Substitutions in a minibinder against a Halocatena DUF7344 domain-containing protein

Target sequence, possibly one domain of the protein: MTGELTIHTESLRSLPDDTAVFESIINFRRRTMIRYMGQLPPDAAVETSELARVCAAVEQDLPLHKVNHQTYRHAYQAVRQRDIPHLADENVLKRHDRDTITRGKAFPVFIELLGAMDGQLD

Starting minibinder, 77 residues: DQLEVLERMINILAVFAKDDPDIDEKFKKAIIVYEVYLKFRSKGDDDNTEIAYKLALRVLTNIAKKVIIKKKEKKNQ

The two are predicted to dock like this:
Amino acid sequence: MTGELTIHTESLRSLPDDTAVFESIINFRRRTMIRYMGQLPPDAAVETSELARVCAAVEQDLPLHKVNHQTYRHAYQAVRQRDIPHLADENVLKRHDRDTITRGKAFPVFIELLGAMDGQLD
Amino acid sequence: DQLEVLERMINILAVFAKDDPDIDEKFKKAIIVYEVYLKFRSKGDDDNTEIAYKLALRVLTNIAKKVIIKKKEKKNQ
Repeated sequence: MTGELTIHTESLRSLPDDTAVFESIINFRRRTMIRYMGQLPPDAAVETSELARVCAAVEQDLPLHKVNHQTYRHAYQAVRQRDIPHLADENVLKRHDRDTITRGKAFPVFIELLGAMDGQLD
Repeated sequence: DQLEVLERMINILAVFAKDDPDIDEKFKKAIIVYEVYLKFRSKGDDDNTEIAYKLALRVLTNIAKKVIIKKKEKKNQ
């Protein structure tokens, strides 16, 4: 019974932090990106700029057409430099050339996880 | 069996969660991941079941790591 914990000691040294798992869905922009992609057809491809504009619009409670340039630029930098790399590392999203984004292999699991944690993340 | 592995880890870690709020918070999140695993398993969705299994195992193992570290810190006091 206790051998399982003992057997995993060396594995524990190399395991990634579980923080990275929940950082994929704790962040407001990352939740917004997952929800947005979930409203599209499963094979939909979107540009990084579209995800950034959606994130900025939701953050400011504005229509997409009224998102100001400074808010968009801040969202774009965060989405491109931190959020997409993070979600791609967890296979939630998949990057393609020309900043095109599609669902990754883990997307269905993470959309379910997000739904299950929805009331606990806010 | 994946289910047996996850249930065994959950049962072990539940003991530590009862007496440690930091562990309990992490444990509650792990239970949510385990429930997602059960959902895909019940649907017969083998691919998503495997993904959810690896995620649940990763989260539970990291809690076990935290428990081991806390035990070492108590002995060093």

The site on the DUF7344 protein was mostly helical, with a nonpolar surface (V21, F22, P108, V109, F110, L113, M117) accompanied by acidic residues (D18, E90, E112). The starting binder covered it with helices 2 and 3. Every structure and effect reported here came from computational prediction, and none was measured. Each step made substitutions in the incumbent, the best binder so far, and was judged against it. Residues belong to the binder unless labelled as the target's.

Step 1. The substitutions were R to A at position 8 in helix 1 and I to Y at position 32 in helix 2. R8 had no lasting target contact, while I32 rested on target A116 and M117. Introducing the pair gave a decline in predicted binding. Y32 kept both partners and hydrogen-bonded to target Q120, and contacts were added elsewhere, so the interface did not explain the loss.

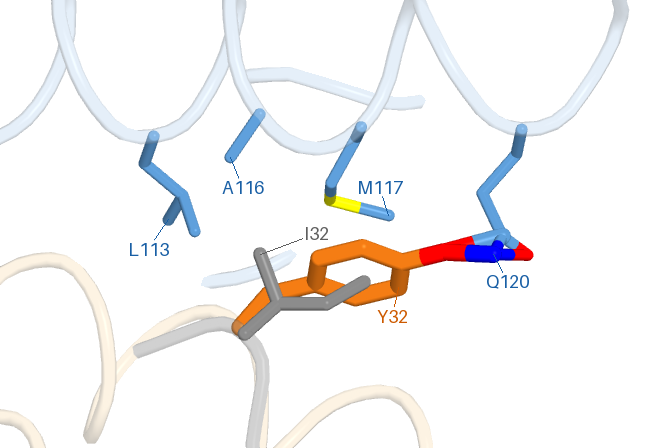
I to Y at position 32 beside target A116, M117 and Q120, with the old side chain gray, the new one orange and target residues blue. In every panel, a dashed line is a polar contact in that particular model; only those that persist from model to model count as bonds in the text.

Step 2. Helix 2 received F to L at position 40 and K to Q at position 43. F40 had covered target P108, V109 and E112, whereas K43 had no regular partner. The variant's predicted affinity decreased sharply. It could not be placed reliably on the target. Leucine may have been too small to replace the aromatic ring, though its effect was not isolated.

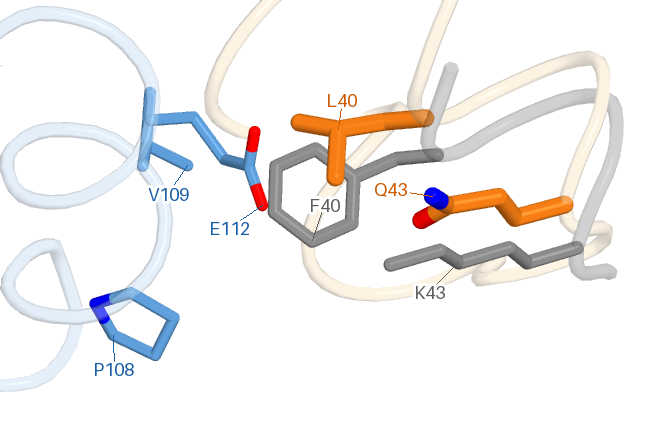
F to L at position 40 and K to Q at position 43, with target P108, V109 and E112.

Step 3. R to L at position 8, outside the interface, accompanied V to A at position 36, where the helix 2 valine sat against target E112 and L113. Applied to the incumbent, the pair strongly disfavored modelled binding. No dependable bound arrangement emerged, perhaps because alanine left a gap over target L113.

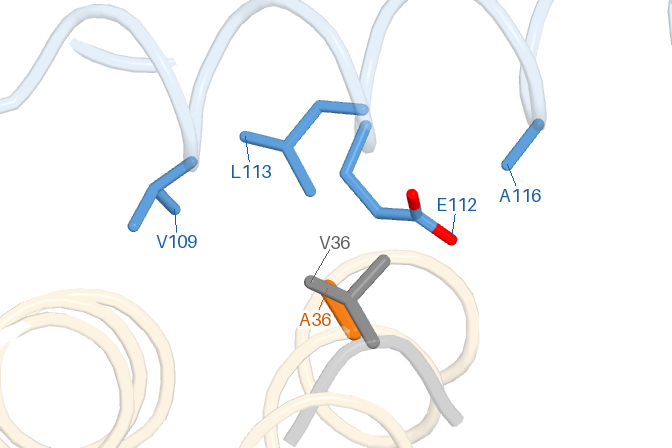
V to A at position 36, with target V109, E112, L113 and A116.

Step 4. Helix 3 received L to I at position 55 and R to Q at position 58. L55 had touched target V21 and F110, and R58 had met target V21 and formed a salt bridge with target E90. The takeaway was that predicted binding deteriorated. The new contacts were uncertain, but either the lost charge or isoleucine's different branching could have contributed.

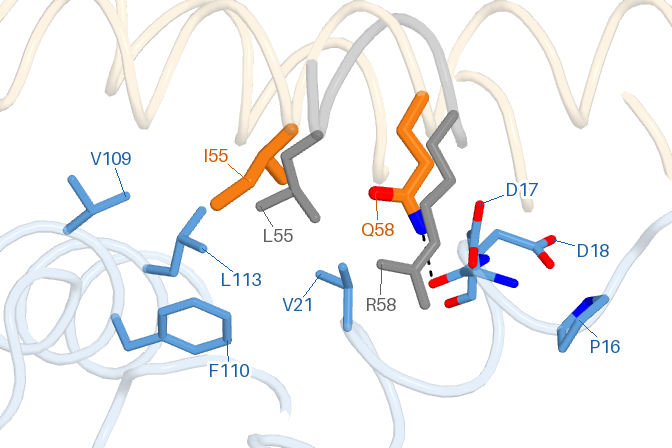
L to I at position 55 and R to Q at position 58, with target D18, V21 and F110.

Step 5. Helix 2 took K to R at position 26 and I to L at position 32. K26 had no persistent partner, and I32 lay on target A116 and M117. Introducing both improved predicted binding, and this variant became the incumbent. R26 formed a salt bridge with target D18, L32 touched target M117 and Q120, and V33 reached target L113. The new charge pair and the rearranged packing were both plausible causes.

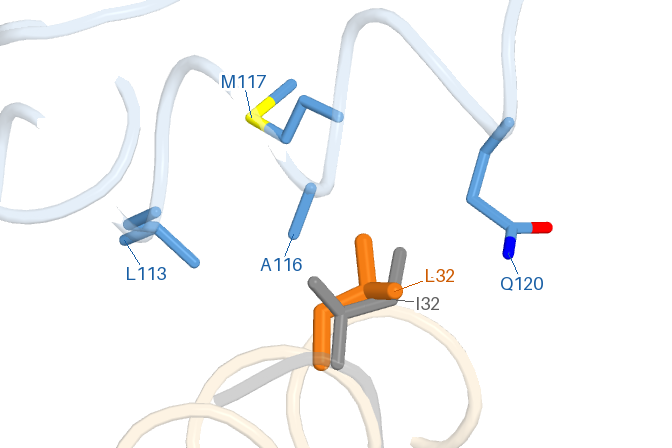
I to L at position 32, with target L113, A116, M117 and Q120.

Step 6. I to T at position 51 came with K to E at position 72, both in helix 3. I51 had contacted target K105, A106 and V109, while K72 made no steady contact. The variant's computed affinity decreased. T51 kept target A106 and V109 but lost target K105, and N48 lost target V109. The smaller, polar threonine may have loosened the packing, although the charge reversal could also have mattered.

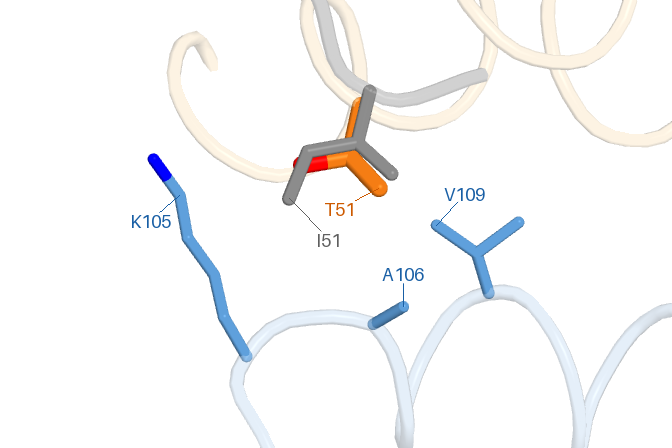
I to T at position 51, with target K105, A106 and V109.

Step 7. The substitutions were V to I at position 36 and K to M at position 65. V36 had met target E112 and L113, and K65, in helix 3, had leaned on target L12. Applied to the incumbent, they heavily disfavored predicted binding. The binder's placement became unreliable, possibly because position 36 had no room for an extra carbon, though M65 could not be excluded.

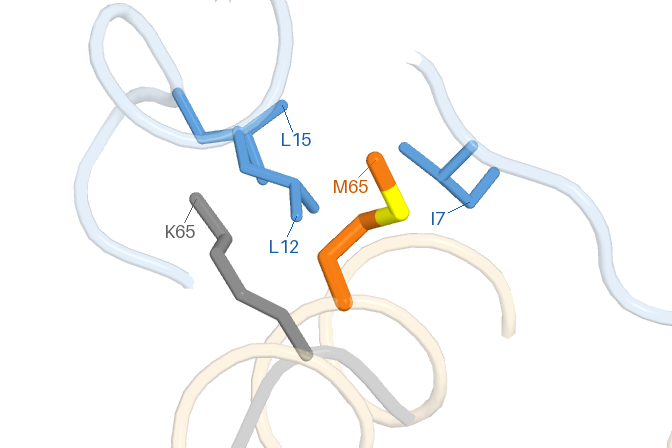
K to M at position 65, with target I7, L12 and L15.

Step 8. F to L at position 40 was paired with A to I at position 52 in helix 3. Both old residues had touched target V109, with F40 also spanning target P108 and E112. The upshot was that modelled binding deteriorated greatly. No trustworthy complex resulted. Losing the ring, crowding the space alanine had occupied, or both may have spoiled the fit around target V109.

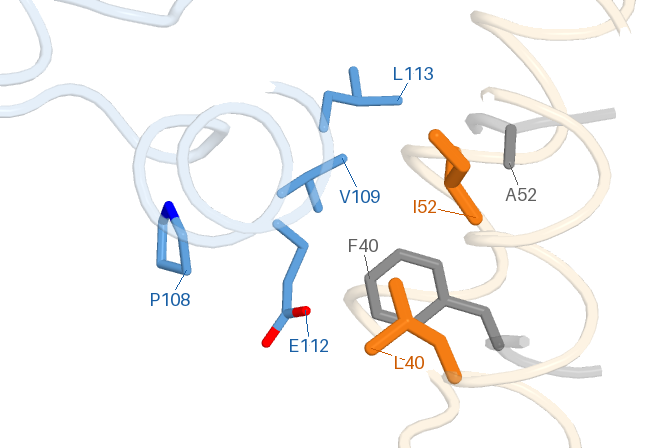
F to L at position 40 and A to I at position 52, with target P108, V109, E112 and L113.

Step 9. L to F at position 32 accompanied I to T at position 51. L32 had touched target M117 and Q120, and I51 target K105, A106 and V109. Introducing them gave no clear shift in predicted binding, and neither was kept. F32 added target A116, while T51 lost target K105 and N48 lost target V109. A packing gain may have offset a loss.

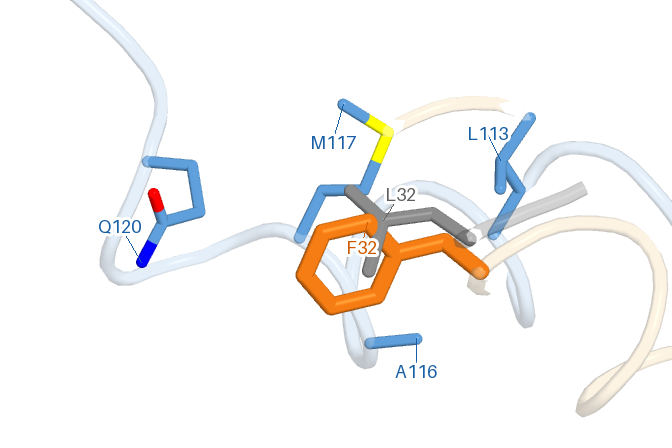
L to F at position 32, with target L113, A116, M117 and Q120.

Step 10. L to F at position 32, beside target M117 and Q120, came with I to V at position 63, a helix 3 residue without a steady partner. The variant's predicted affinity was roughly maintained, and the incumbent stayed. F32 again added target A116, suggesting that this contact was worth little here.

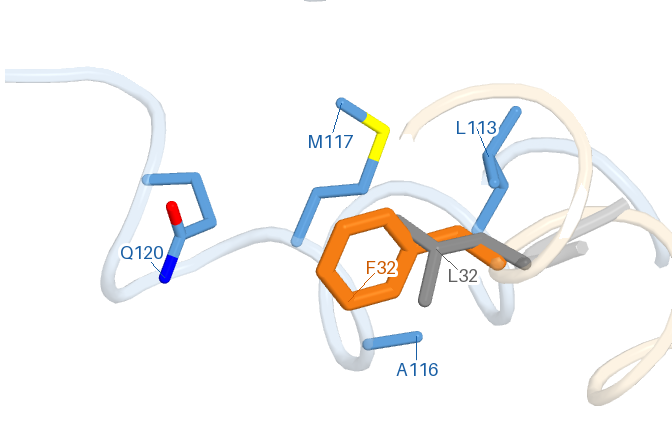
L to F at position 32, near target A116, M117 and Q120.

Step 11. The substitutions were M to T at position 9 in helix 1 and N to Y at position 48 in helix 3. M9 lay outside the interface, and N48 touched target P108 and V109. Applied to the incumbent, the pair was about neutral for computed binding and was not retained. Y48 touched only target P108, so this position's contact with target V109 seemed dispensable.

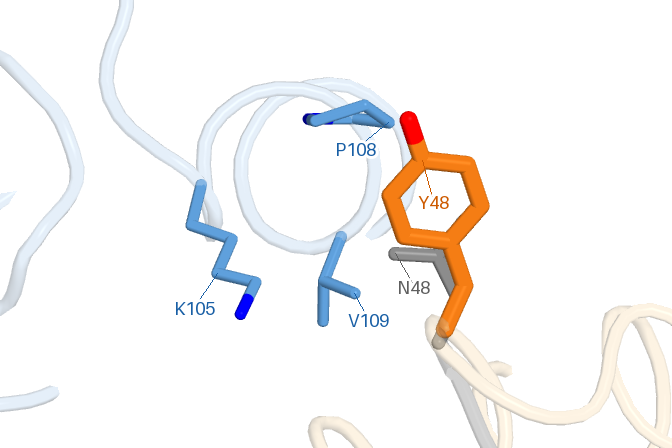
N to Y at position 48, with target K105, P108 and V109.

Step 12. N to L at position 48 joined R to H at position 58. N48 had rested on target P108 and V109, and R58 had paired with target E90. The takeaway was a steep deterioration in predicted binding. L48 kept both partners, but the binder shifted, and I68 reached target L12. H58 lay against target D18 and V21 and hydrogen-bonded to the backbone of that aspartate. These contacts from a shorter, mostly neutral side chain probably failed to replace the salt bridge.

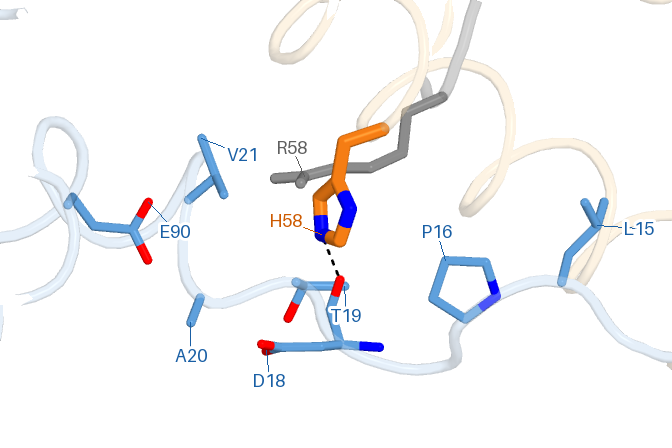
R to H at position 58, with target D18, V21 and E90.

Step 13. V to R at position 36 came with R to M at position 58. V36 had sat on target E112 and L113, and R58 had bridged to target E90. Introducing both brought a large decline in expected binding. The bound arrangement was uncertain. Methionine could not supply the charge, and arginine was probably too bulky for position 36 despite the nearby acid.

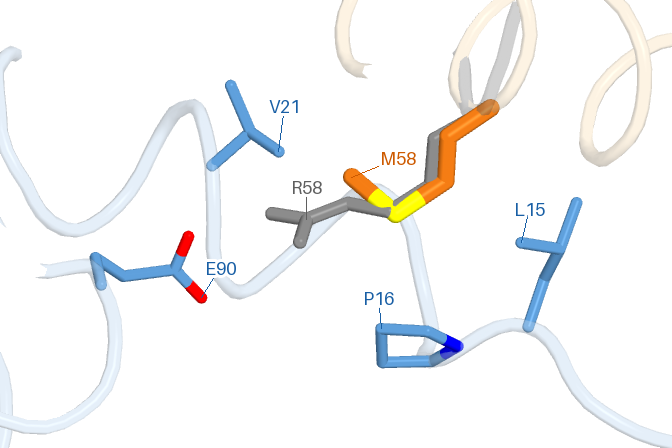
R to M at position 58, overlaid on the earlier design's pose, with target V21 and E90.

Step 14. The substitutions were F to Y at position 40 and V to K at position 59. F40 had covered target P108, V109 and E112, and V59, in helix 3, target V21 and F22. The variant's predicted affinity decreased greatly. It found no reliable placement. Burying lysine against nonpolar residues was a likely cost, and tyrosine's hydroxyl may have been another.

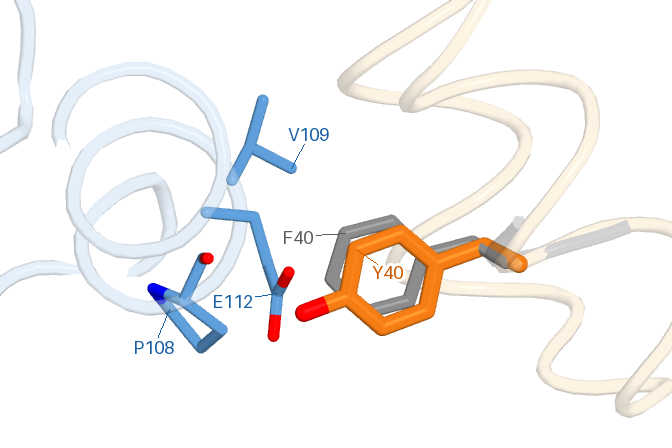
F to Y at position 40, overlaid on the earlier design's pose, with target P108, V109 and E112.

Step 15. L to F at position 32 accompanied N to G at position 62 in helix 3. L32 had touched target M117 and Q120, while N62 had contacted target D17 and D18 and hydrogen-bonded to the backbone of target P16. Applied to the incumbent, the pair favored predicted binding and was carried forward. F32 added target A116, and G62 only grazed target P16 and D18, but I63 now reached target D18 and K65 reached target L15. Since earlier F32 variants had been neutral, removing the asparagine side chain may have helped helix 3 settle against this target loop, although G62 was never tried alone.

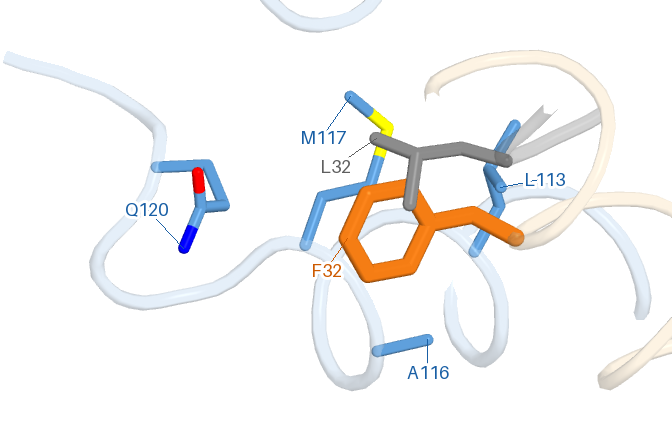
L to F at position 32, alongside target L113, A116, M117 and Q120.

Step 16. I to T at position 51 and K to E at position 72 were repeated on the new incumbent. I51 still touched target K105, A106 and V109, and K72 had no steady partner. This time predicted binding held about steady, and the pair was not kept. The contacts lost in step 6 were lost again, but K65 gained target L12, which may have compensated.

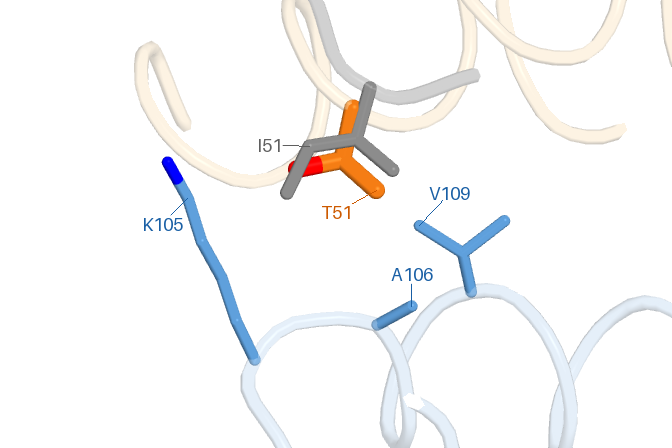
I to T at position 51, beside target K105, A106 and V109.

The best design came from step 15 and was predicted to bind far better than the start, with a confidently modelled interface. It carried K to R at position 26, I to F at position 32 and N to G at position 62.

Final sequence: DQLEVLERMINILAVFAKDDPDIDERFKKAIFVYEVYLKFRSKGDDDNTEIAYKLALRVLTGIAKKVIIKKKEKKNQ

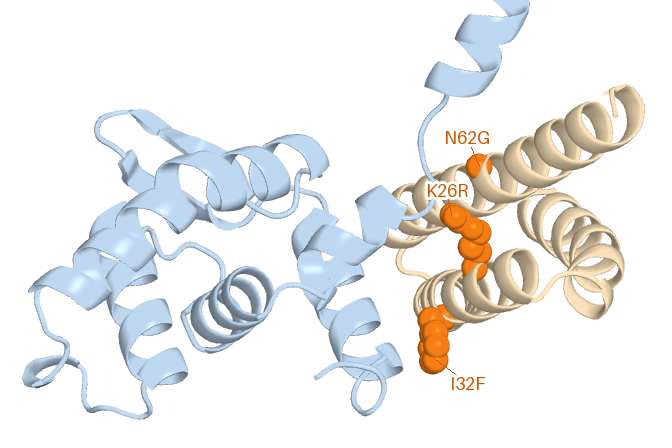
The whole final complex, with the target pale blue, the binder pale orange and side chains that differ from the start as orange spheres.

Against this target, the predictions favored a closely fitted nonpolar face, although paired substitutions left each position's role an inference. On helix 2, that meant leucine or phenylalanine at position 32 against target M117 and Q120, V33 and V36 over target L113, and F40 across target P108 and V109. On helix 3, it meant a small A52 against target V109, with L55 and V59 over target V21, F22 and F110. Positive side chains matched the surrounding acids: R26 with target D18, K39 with target E112, R58 with target E90 and K66 with target D17. Glycine at position 62 suited the target loop in combination with F32, and positions 48 and 51 sometimes tolerated change. The predictions disfavored every variant that resized V36, replaced F40 or removed the charge of R58, including those that also added bulk at position 52 or a charge at position 59.